The target is a DNA alkylation repair protein from an Acidobacteriota bacterium.

Target sequence: MCFNLFDRTPHAWAKVTQWSSSKDEFVKRTAFALLWSLSVHDKRAGNEPFVQGLVLVERADDDERNFVKKAVNMALRAIGKRNRALNTAAVSVARRLAGSRNATARWVGKDALRETVGRSEETIKRPLTLSAMCCPSQTAPPTP

Starting minibinder: QSPEEGFEFSVDLARGLRKWLKKNGDKDSEDFKDMLALLYSLAESMKGNPYYYNEFMKEINKVQ

Modelled complex:
Amino acid sequence: MCFNLFDRTPHAWAKVTQWSSSKDEFVKRTAFALLWSLSVHDKRAGNEPFVQGLVLVERADDDERNFVKKAVNMALRAIGKRNRALNTAAVSVARRLAGSRNATARWVGKDALRETVGRSEETIKRPLTLSAMCCPSQTAPPTP
Amino acid sequence: QSPEEGFEFSVDLARGLRKWLKKNGDKDSEDFKDMLALLYSLAESMKGNPYYYNEFMKEINKVQ
Repeated sequence: MCFNLFDRTPHAWAKVTQWSSSKDEFVKRTAFALLWSLSVHDKRAGNEPFVQGLVLVERADDDERNFVKKAVNMALRAIGKRNRALNTAAVSVARRLAGSRNATARWVGKDALRETVGRSEETIKRPLTLSAMCCPSQTAPPTP
Repeated sequence: QSPEEGFEFSVDLARGLRKWLKKNGDKDSEDFKDMLALLYSLAESMKGNPYYYNEFMKEINKVQ
């Protein structure tokens, strides 16, 4: 018998916090992977847990282990895509990381800025793709 | 975050969870149960790819 971890959102959030402080690489990367998954999939959560998630991201910004840094970066980017308030907070964190003396933190921040800067609209679940607002859609030309 | 990047990340996570579960055999511990549940959720999200779905469901069934 297996329980779905997302069955109860408060339980999943408790695990993000608990596992993010683990010295075990697999447990720590799992914390940030879960944060990423909640950021992408949990449409009901308010902003407060994601603001705390950004604290955890910044705390882990110097972890150079490939799976940890990738999970940290993906969580930061996903939080920044949720709404305008979280985008502003995530960009602030990403800018701080991009200026870090630590090379891993710089990578995490710069990669996130490439995706999150300028995204503050409530374009909810749509990815920032080729319909990113600098290539407007259809100008149907009038035909002569 | 391309869909391919997210999927590769999920596969890598599932493989790491499988390894961790094999090393941590206390089936009654809270962390074991939570990690197994996460692996199950990941496997369910991979139903569109029977190769990976079956790979991870085989491991889940072994520990149960």

All structures and outcomes here were computed, and none has been tested experimentally.

## Mutant 1: Q1D, M35L, Q64M

The binder's Gln1 hydrogen-bonded to the target's Trp36, Met74 backbone and Glu115. Met35 lay against target Trp19, Val27 and Thr30, while Gln64 had no steady partner. The mutant was a poorer predicted binder. Asp1 lost those hydrogen bonds and sat near the like-charged Glu115, probably unfavorably, and Leu35 missed Val27.

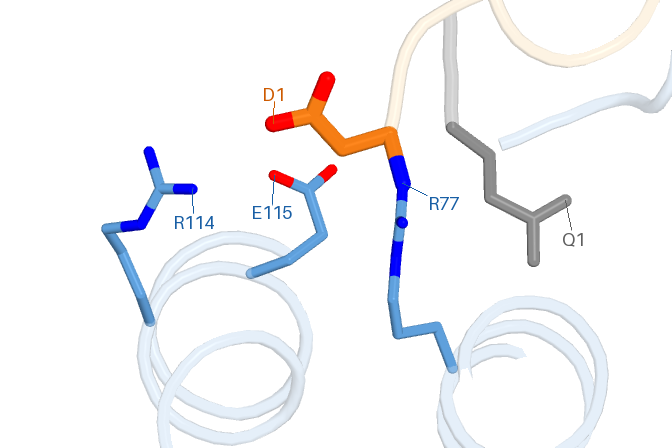
Q1D near target Arg77 and Glu115, with the old side chain gray, the new one orange and target residues blue. Throughout, dashed lines are the polar contacts of just the one model drawn; the text follows the consensus of the predictions, so the two can differ.

## Mutant 2: Q1N, E5D

These swaps shortened Gln1 and Glu5, which touched the target's Met74 and formed a salt bridge with its Arg77. The predicted effect was negative. Asn1 bonded only to Glu115, and Asp5, one carbon shorter than glutamate, apparently could not reach its partners.

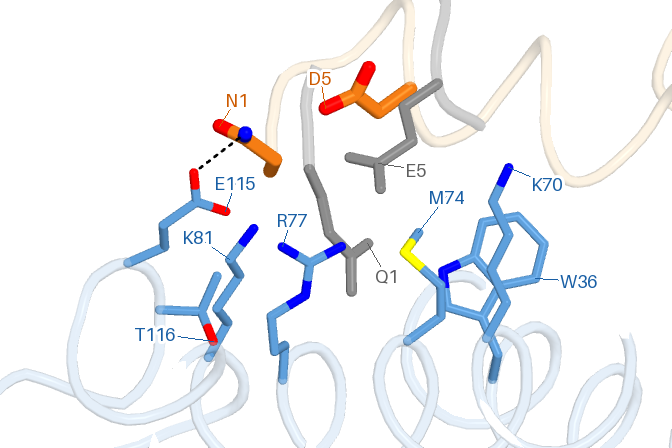
Q1N and E5D with target Trp36, Met74, Arg77 and Glu115.

## Mutant 3: Q1S, G6A

Gln1 was replaced again, along with Gly6, which grazed the target's Trp36 and Met74. The pair was predicted to be helpful, and this mutant became the parent. Ser1 kept just the backbone bond to Glu115, Ala6 rested against Trp36, and Glu5 gained a salt bridge to target Lys70. Alanine may have both filled a small gap and steadied the first helix.

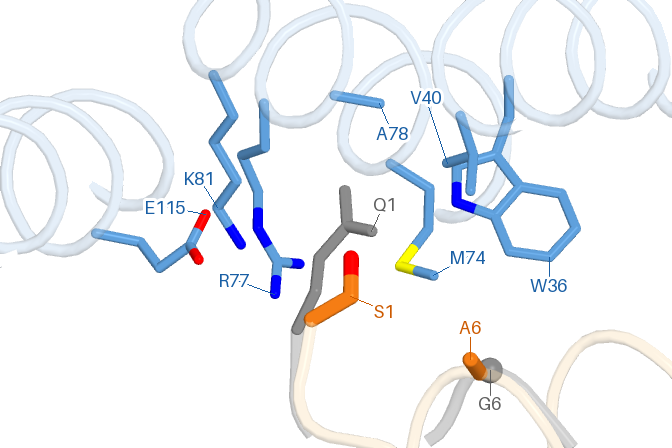
Q1S and G6A with target Trp36, Met74 and Glu115.

## Mutant 4: E5D, K19F

The parent's Glu5 bridged the target's Lys70 and Arg77, and its Lys19 leaned on target Phe26. Predicted binding was much poorer. Phe19 still met Phe26, but Asp5 lost all steady contact, again suggesting that the charge needed glutamate's reach.

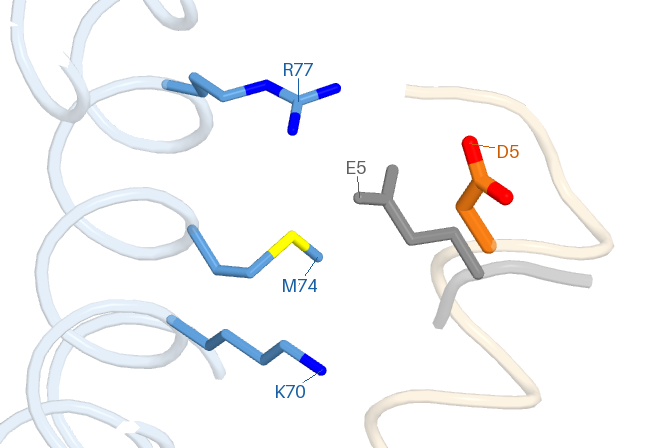
E5D with target Lys70, Met74 and Arg77.

## Mutant 5: F9M, G16Y, D31E

The binder's Phe9 nestled among target Ala33, Trp36, Lys70, Ala71 and Met74. Gly16 skimmed target Phe26 and Arg29, and Asp31 bonded to Lys15, Gln18 and Trp19. Together the swaps were predicted to be very harmful. The binder shifted, with Tyr16 against Phe26, Met9 missing Lys70 and Ala71, and Glu31 losing its polar bonds. Any of the three could have been responsible.

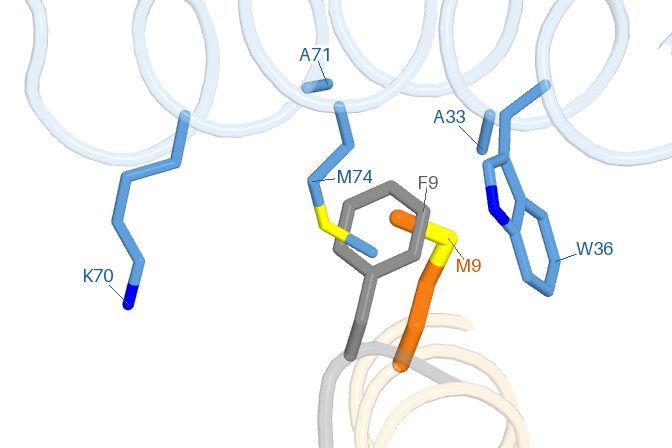
F9M with target Ala33, Trp36, Lys70, Ala71 and Met74.

## Mutant 6: R18K, Y40L

Neither Arg18 nor Tyr40 of the binder touched the target steadily. The swaps were predicted to be harmless but brought no gain, so the parent stayed. Although the pose shifted and binder Leu42 met target Phe3, both new residues remained off the interface, which probably explained the tolerance.

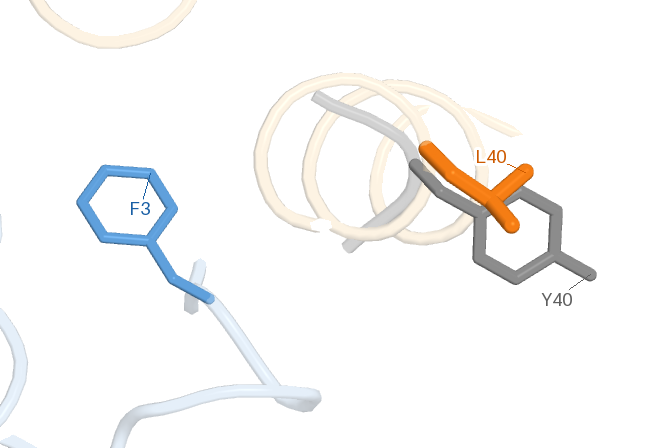
Y40L with target Phe3.

## Mutant 7: E5Q, F9W, G16I

This mutant altered Glu5, partner of target Lys70 and Arg77, Phe9 beside target Trp36, and Gly16 near target Phe26. It was a far poorer predicted binder. No reliable binding arrangement emerged, so lost charge and crowding by the larger side chains were only possible causes.

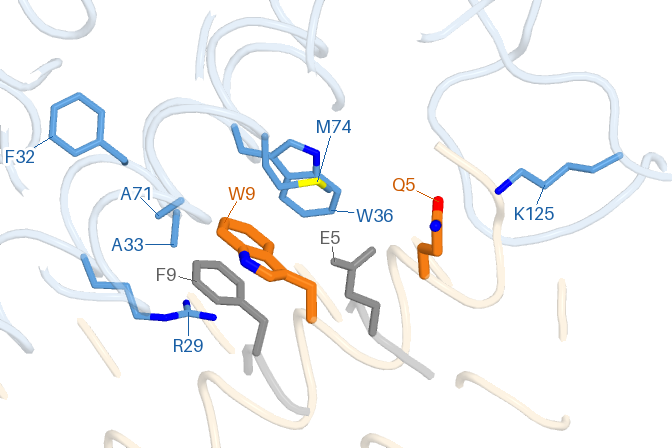
F9W and E5Q with target Ala33, Trp36, Ala71 and Met74.

## Mutant 8: K33Y, L38V, Y40E

The binder's Leu38 touched target Phe6, whereas Lys33 and Tyr40 had no steady partners. The predicted effect was neutral, and the parent was retained. In a shifted pose, Val38 met target Thr30 and Leu34, and binder Leu13 and Leu17 reached Phe26. Losses, including Asp31's bond to target Gln18, may have offset these gains.

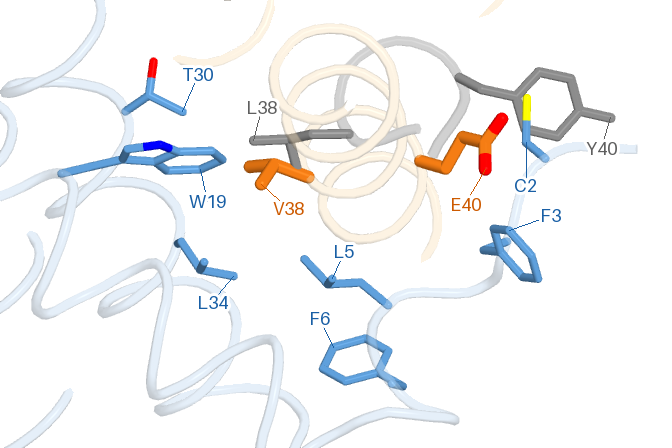
L38V and Y40E with target Phe3, Phe6, Thr30 and Leu34.

## Mutant 9: L13K, L17K

The binder's Leu13 lay against target Thr30 and Ala33, and Leu17 brushed Thr30. The two lysines were predicted to be severely harmful. The binder found no dependable placement, plausibly because the charges faced a largely nonpolar patch bordered by the target's positive Arg29.

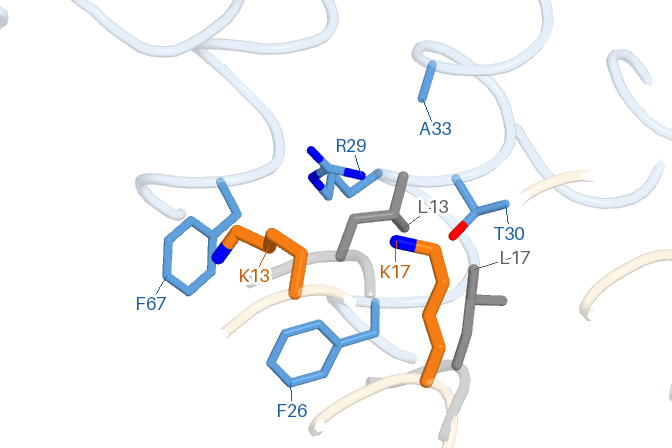
L13K and L17K with target Phe26, Arg29, Thr30 and Ala33.

## Mutant 10: S10N, D12Y, Y40F

The binder's Ser10 grazed target Trp36, Asp12 touched Phe67 and made a backbone hydrogen bond with Arg29, and Tyr40 was free. Predicted binding became much poorer. Asn10 met Trp36 and Tyr12 kept Phe67, but the pose moved and the Arg29 bond vanished, as did Glu5's bridge to Lys70. Added bulk may have displaced the first helix.

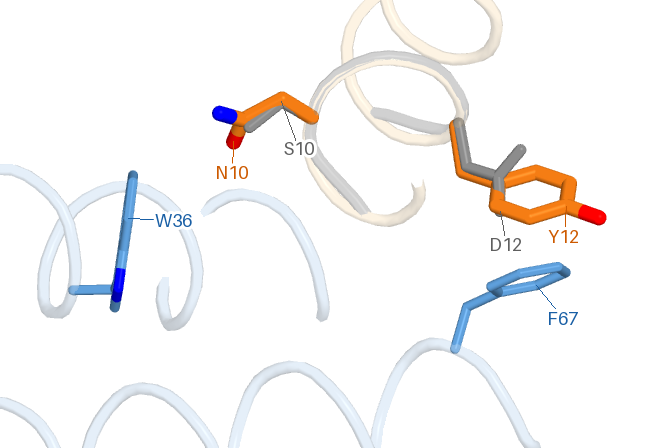
D12Y and S10N with target Trp36 and Phe67.

## Mutant 11: S1Q, Y40K

Binder Ser1, whose backbone bonded to target Glu115, reverted to glutamine, and the unpartnered Tyr40 became lysine. The predicted effect was negligible, leaving the parent in place. Gln1 recovered its bonds to Trp36 and Met74 without evident benefit. This hinted that Ala6 had driven the gain in mutant 3, although Y40K blurred the comparison.

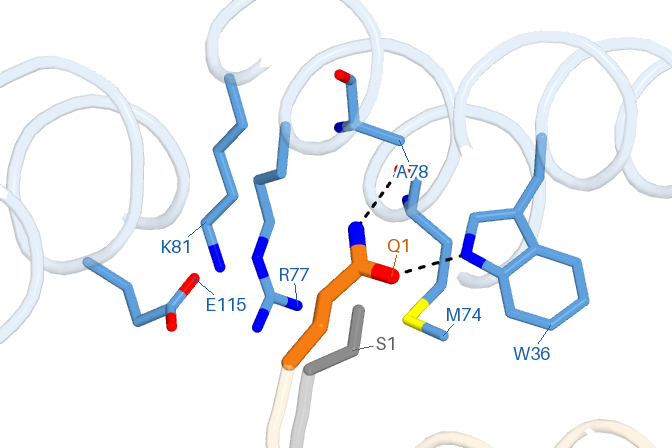
S1Q with target Trp36, Met74, Arg77 and Glu115.

## Mutant 12: D12E, A37T

The binder's Asp12 engaged target Arg29 and Phe67, while Ala37 lightly touched Cys2, Phe3 and Leu5. This was a poorer predicted binder. Thr37 settled against Leu5, but Glu12 only skimmed its former partners, suggesting that length mattered here as well as charge.

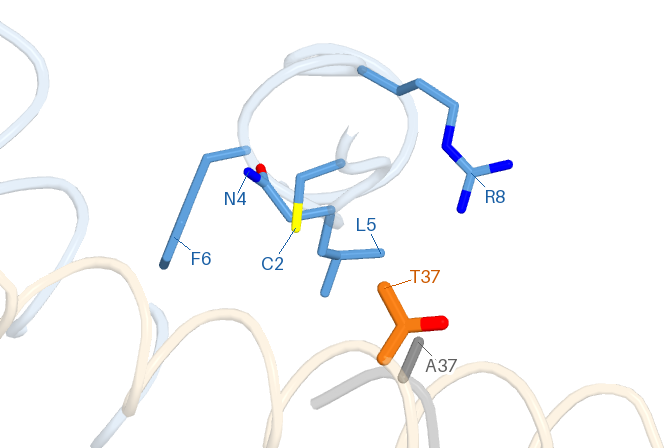
A37T with target Cys2, Leu5 and Phe6.

## Mutant 13: S2D, E5I, F9Y

Binder Ser2 had no steady partner, while Glu5 and Phe9 both touched target Lys70 and Met74. The combination was predicted to be harmful. The pose shifted, Ile5 lost contact, and Tyr9 missed Lys70 and Ala71. Isoleucine could not form salt bridges, and tyrosine's hydroxyl may have suited the pocket poorly.

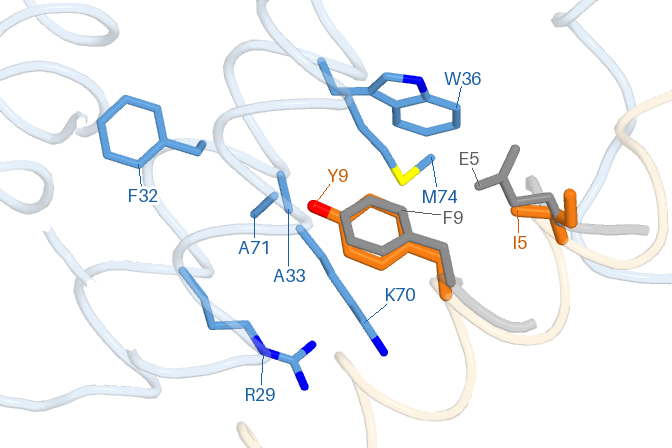
F9Y and E5I with target Trp36, Lys70, Ala71 and Met74.

## Mutant 14: D12V, M35G, Y40D

The binder's Asp12 met target Arg29 and Phe67, Met35 covered Trp19, Val27 and Thr30, and Tyr40 was unengaged. The predicted effect was strongly negative. The complex could not be modelled with confidence. Glycine removed a nonpolar anchor and may have loosened the second helix, though the other swaps could have contributed.

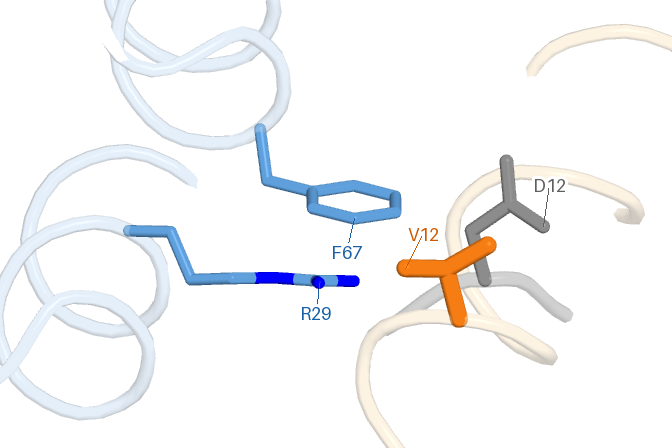
D12V, laid onto the parent's pose, with target Arg29 and Phe67.

## Mutant 15: E5Y, G16V, D34W

Binder Glu5 paired with target Lys70 and Arg77, Gly16 lay near Phe26, and Asp34 bonded to His11 and Lys15. The mutant was a much poorer predicted binder. In the shifted pose, Trp34 spread from target Phe3 to Trp19 and Val16 pressed against Phe26 and Arg29. The extra packing apparently could not replace the salt bridges lost at positions 5 and 34.

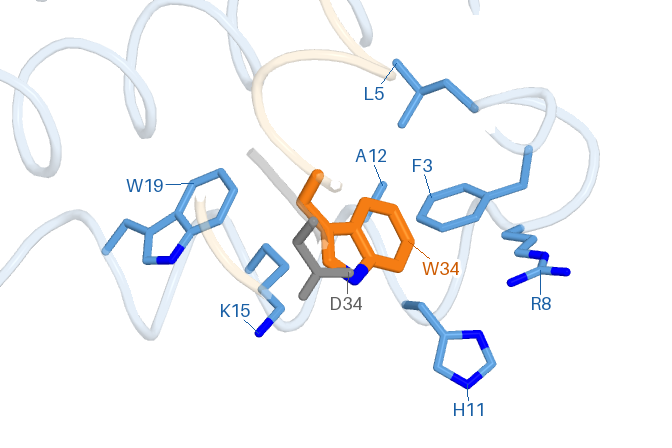
D34W with target Phe3, His11, Lys15 and Trp19.

## Mutant 16: S10D, E30I

The binder's Ser10 sat at the edge of target Trp36, and Glu30 formed a salt bridge with Lys15. These swaps were predicted to be very harmful. Ile30 gave up that bridge, and Glu5 lost its own to Lys70. Asp10 still grazed Trp36, where a charge may have been unwelcome.

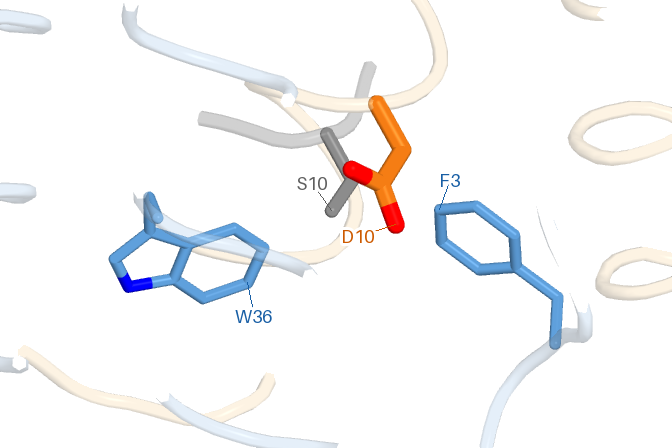
S10D with target Phe3 and Trp36.

## Mutant 17: R18K, K33I, Y40L

None of the binder's Arg18, Lys33 and Tyr40 made steady contact with the target. The predicted effect was strongly positive, and the mutant replaced the parent. The new residues also stayed off the interface, but binder Leu13, Leu17 and Met35 all reached target Phe26. Since mutant 6 had the other two swaps without benefit, K33I made the difference in this background. The contacts did not explain how, as Phe26 contacts had also increased in poorer mutants; an effect on the binder's own fold was one possibility.

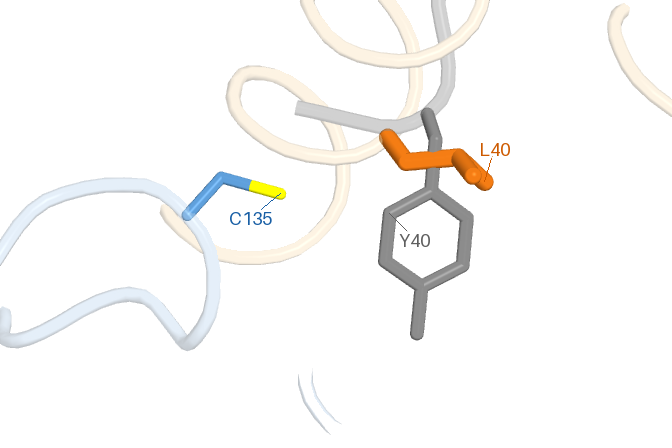
Y40L, with the old binder laid onto the new pose, and target Cys135.

## What the predictions favored

Mutant 17 was the best design overall and a far better predicted binder than the start, carrying Q1S, G6A, R18K, K33I and Y40L.

Final sequence: SSPEEAFEFSVDLARGLKKWLKKNGDKDSEDFIDMLALLLSLAESMKGNPYYYNEFMKEINKVQ

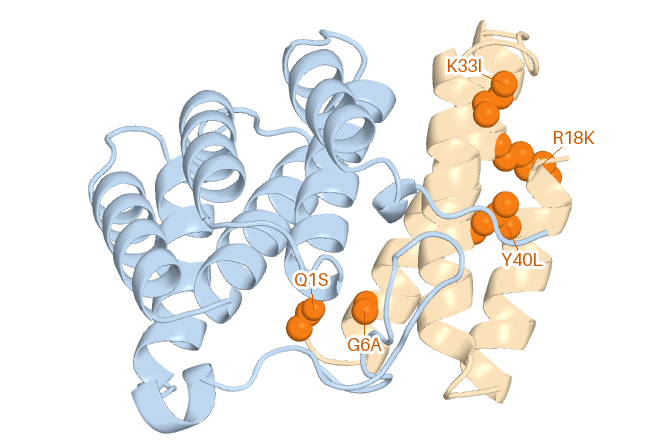
The final complex, with the target pale blue, the binder pale orange and side chains that differ from the start as orange spheres.

The predictions favored a nonpolar binding face flanked by acidic residues, although grouped swaps left most individual contributions uncertain. The face had a small Ala6 against the target's Trp36, Phe9 in the pocket between Trp36 and Met74, and hydrophobic Leu13, Leu17, Trp20 and Met35 around the target's Phe26. Among the binder's acids, Glu5 reached target Lys70 and Arg77, the shorter Asp12 fitted beside Arg29 and Phe67, and Glu30, Asp31 and Asp34 surrounded Lys15. Off the interface, isoleucine was favored at binder position 33, and position 40 accepted varied side chains.

The changes to avoid were those found in poorer predicted binders: removing or resizing these acids, replacing Phe9 or Met35, enlarging Gly16 or Ser10, putting lysines at positions 13 and 17, and placing an acid at position 1 beside the target's Glu115.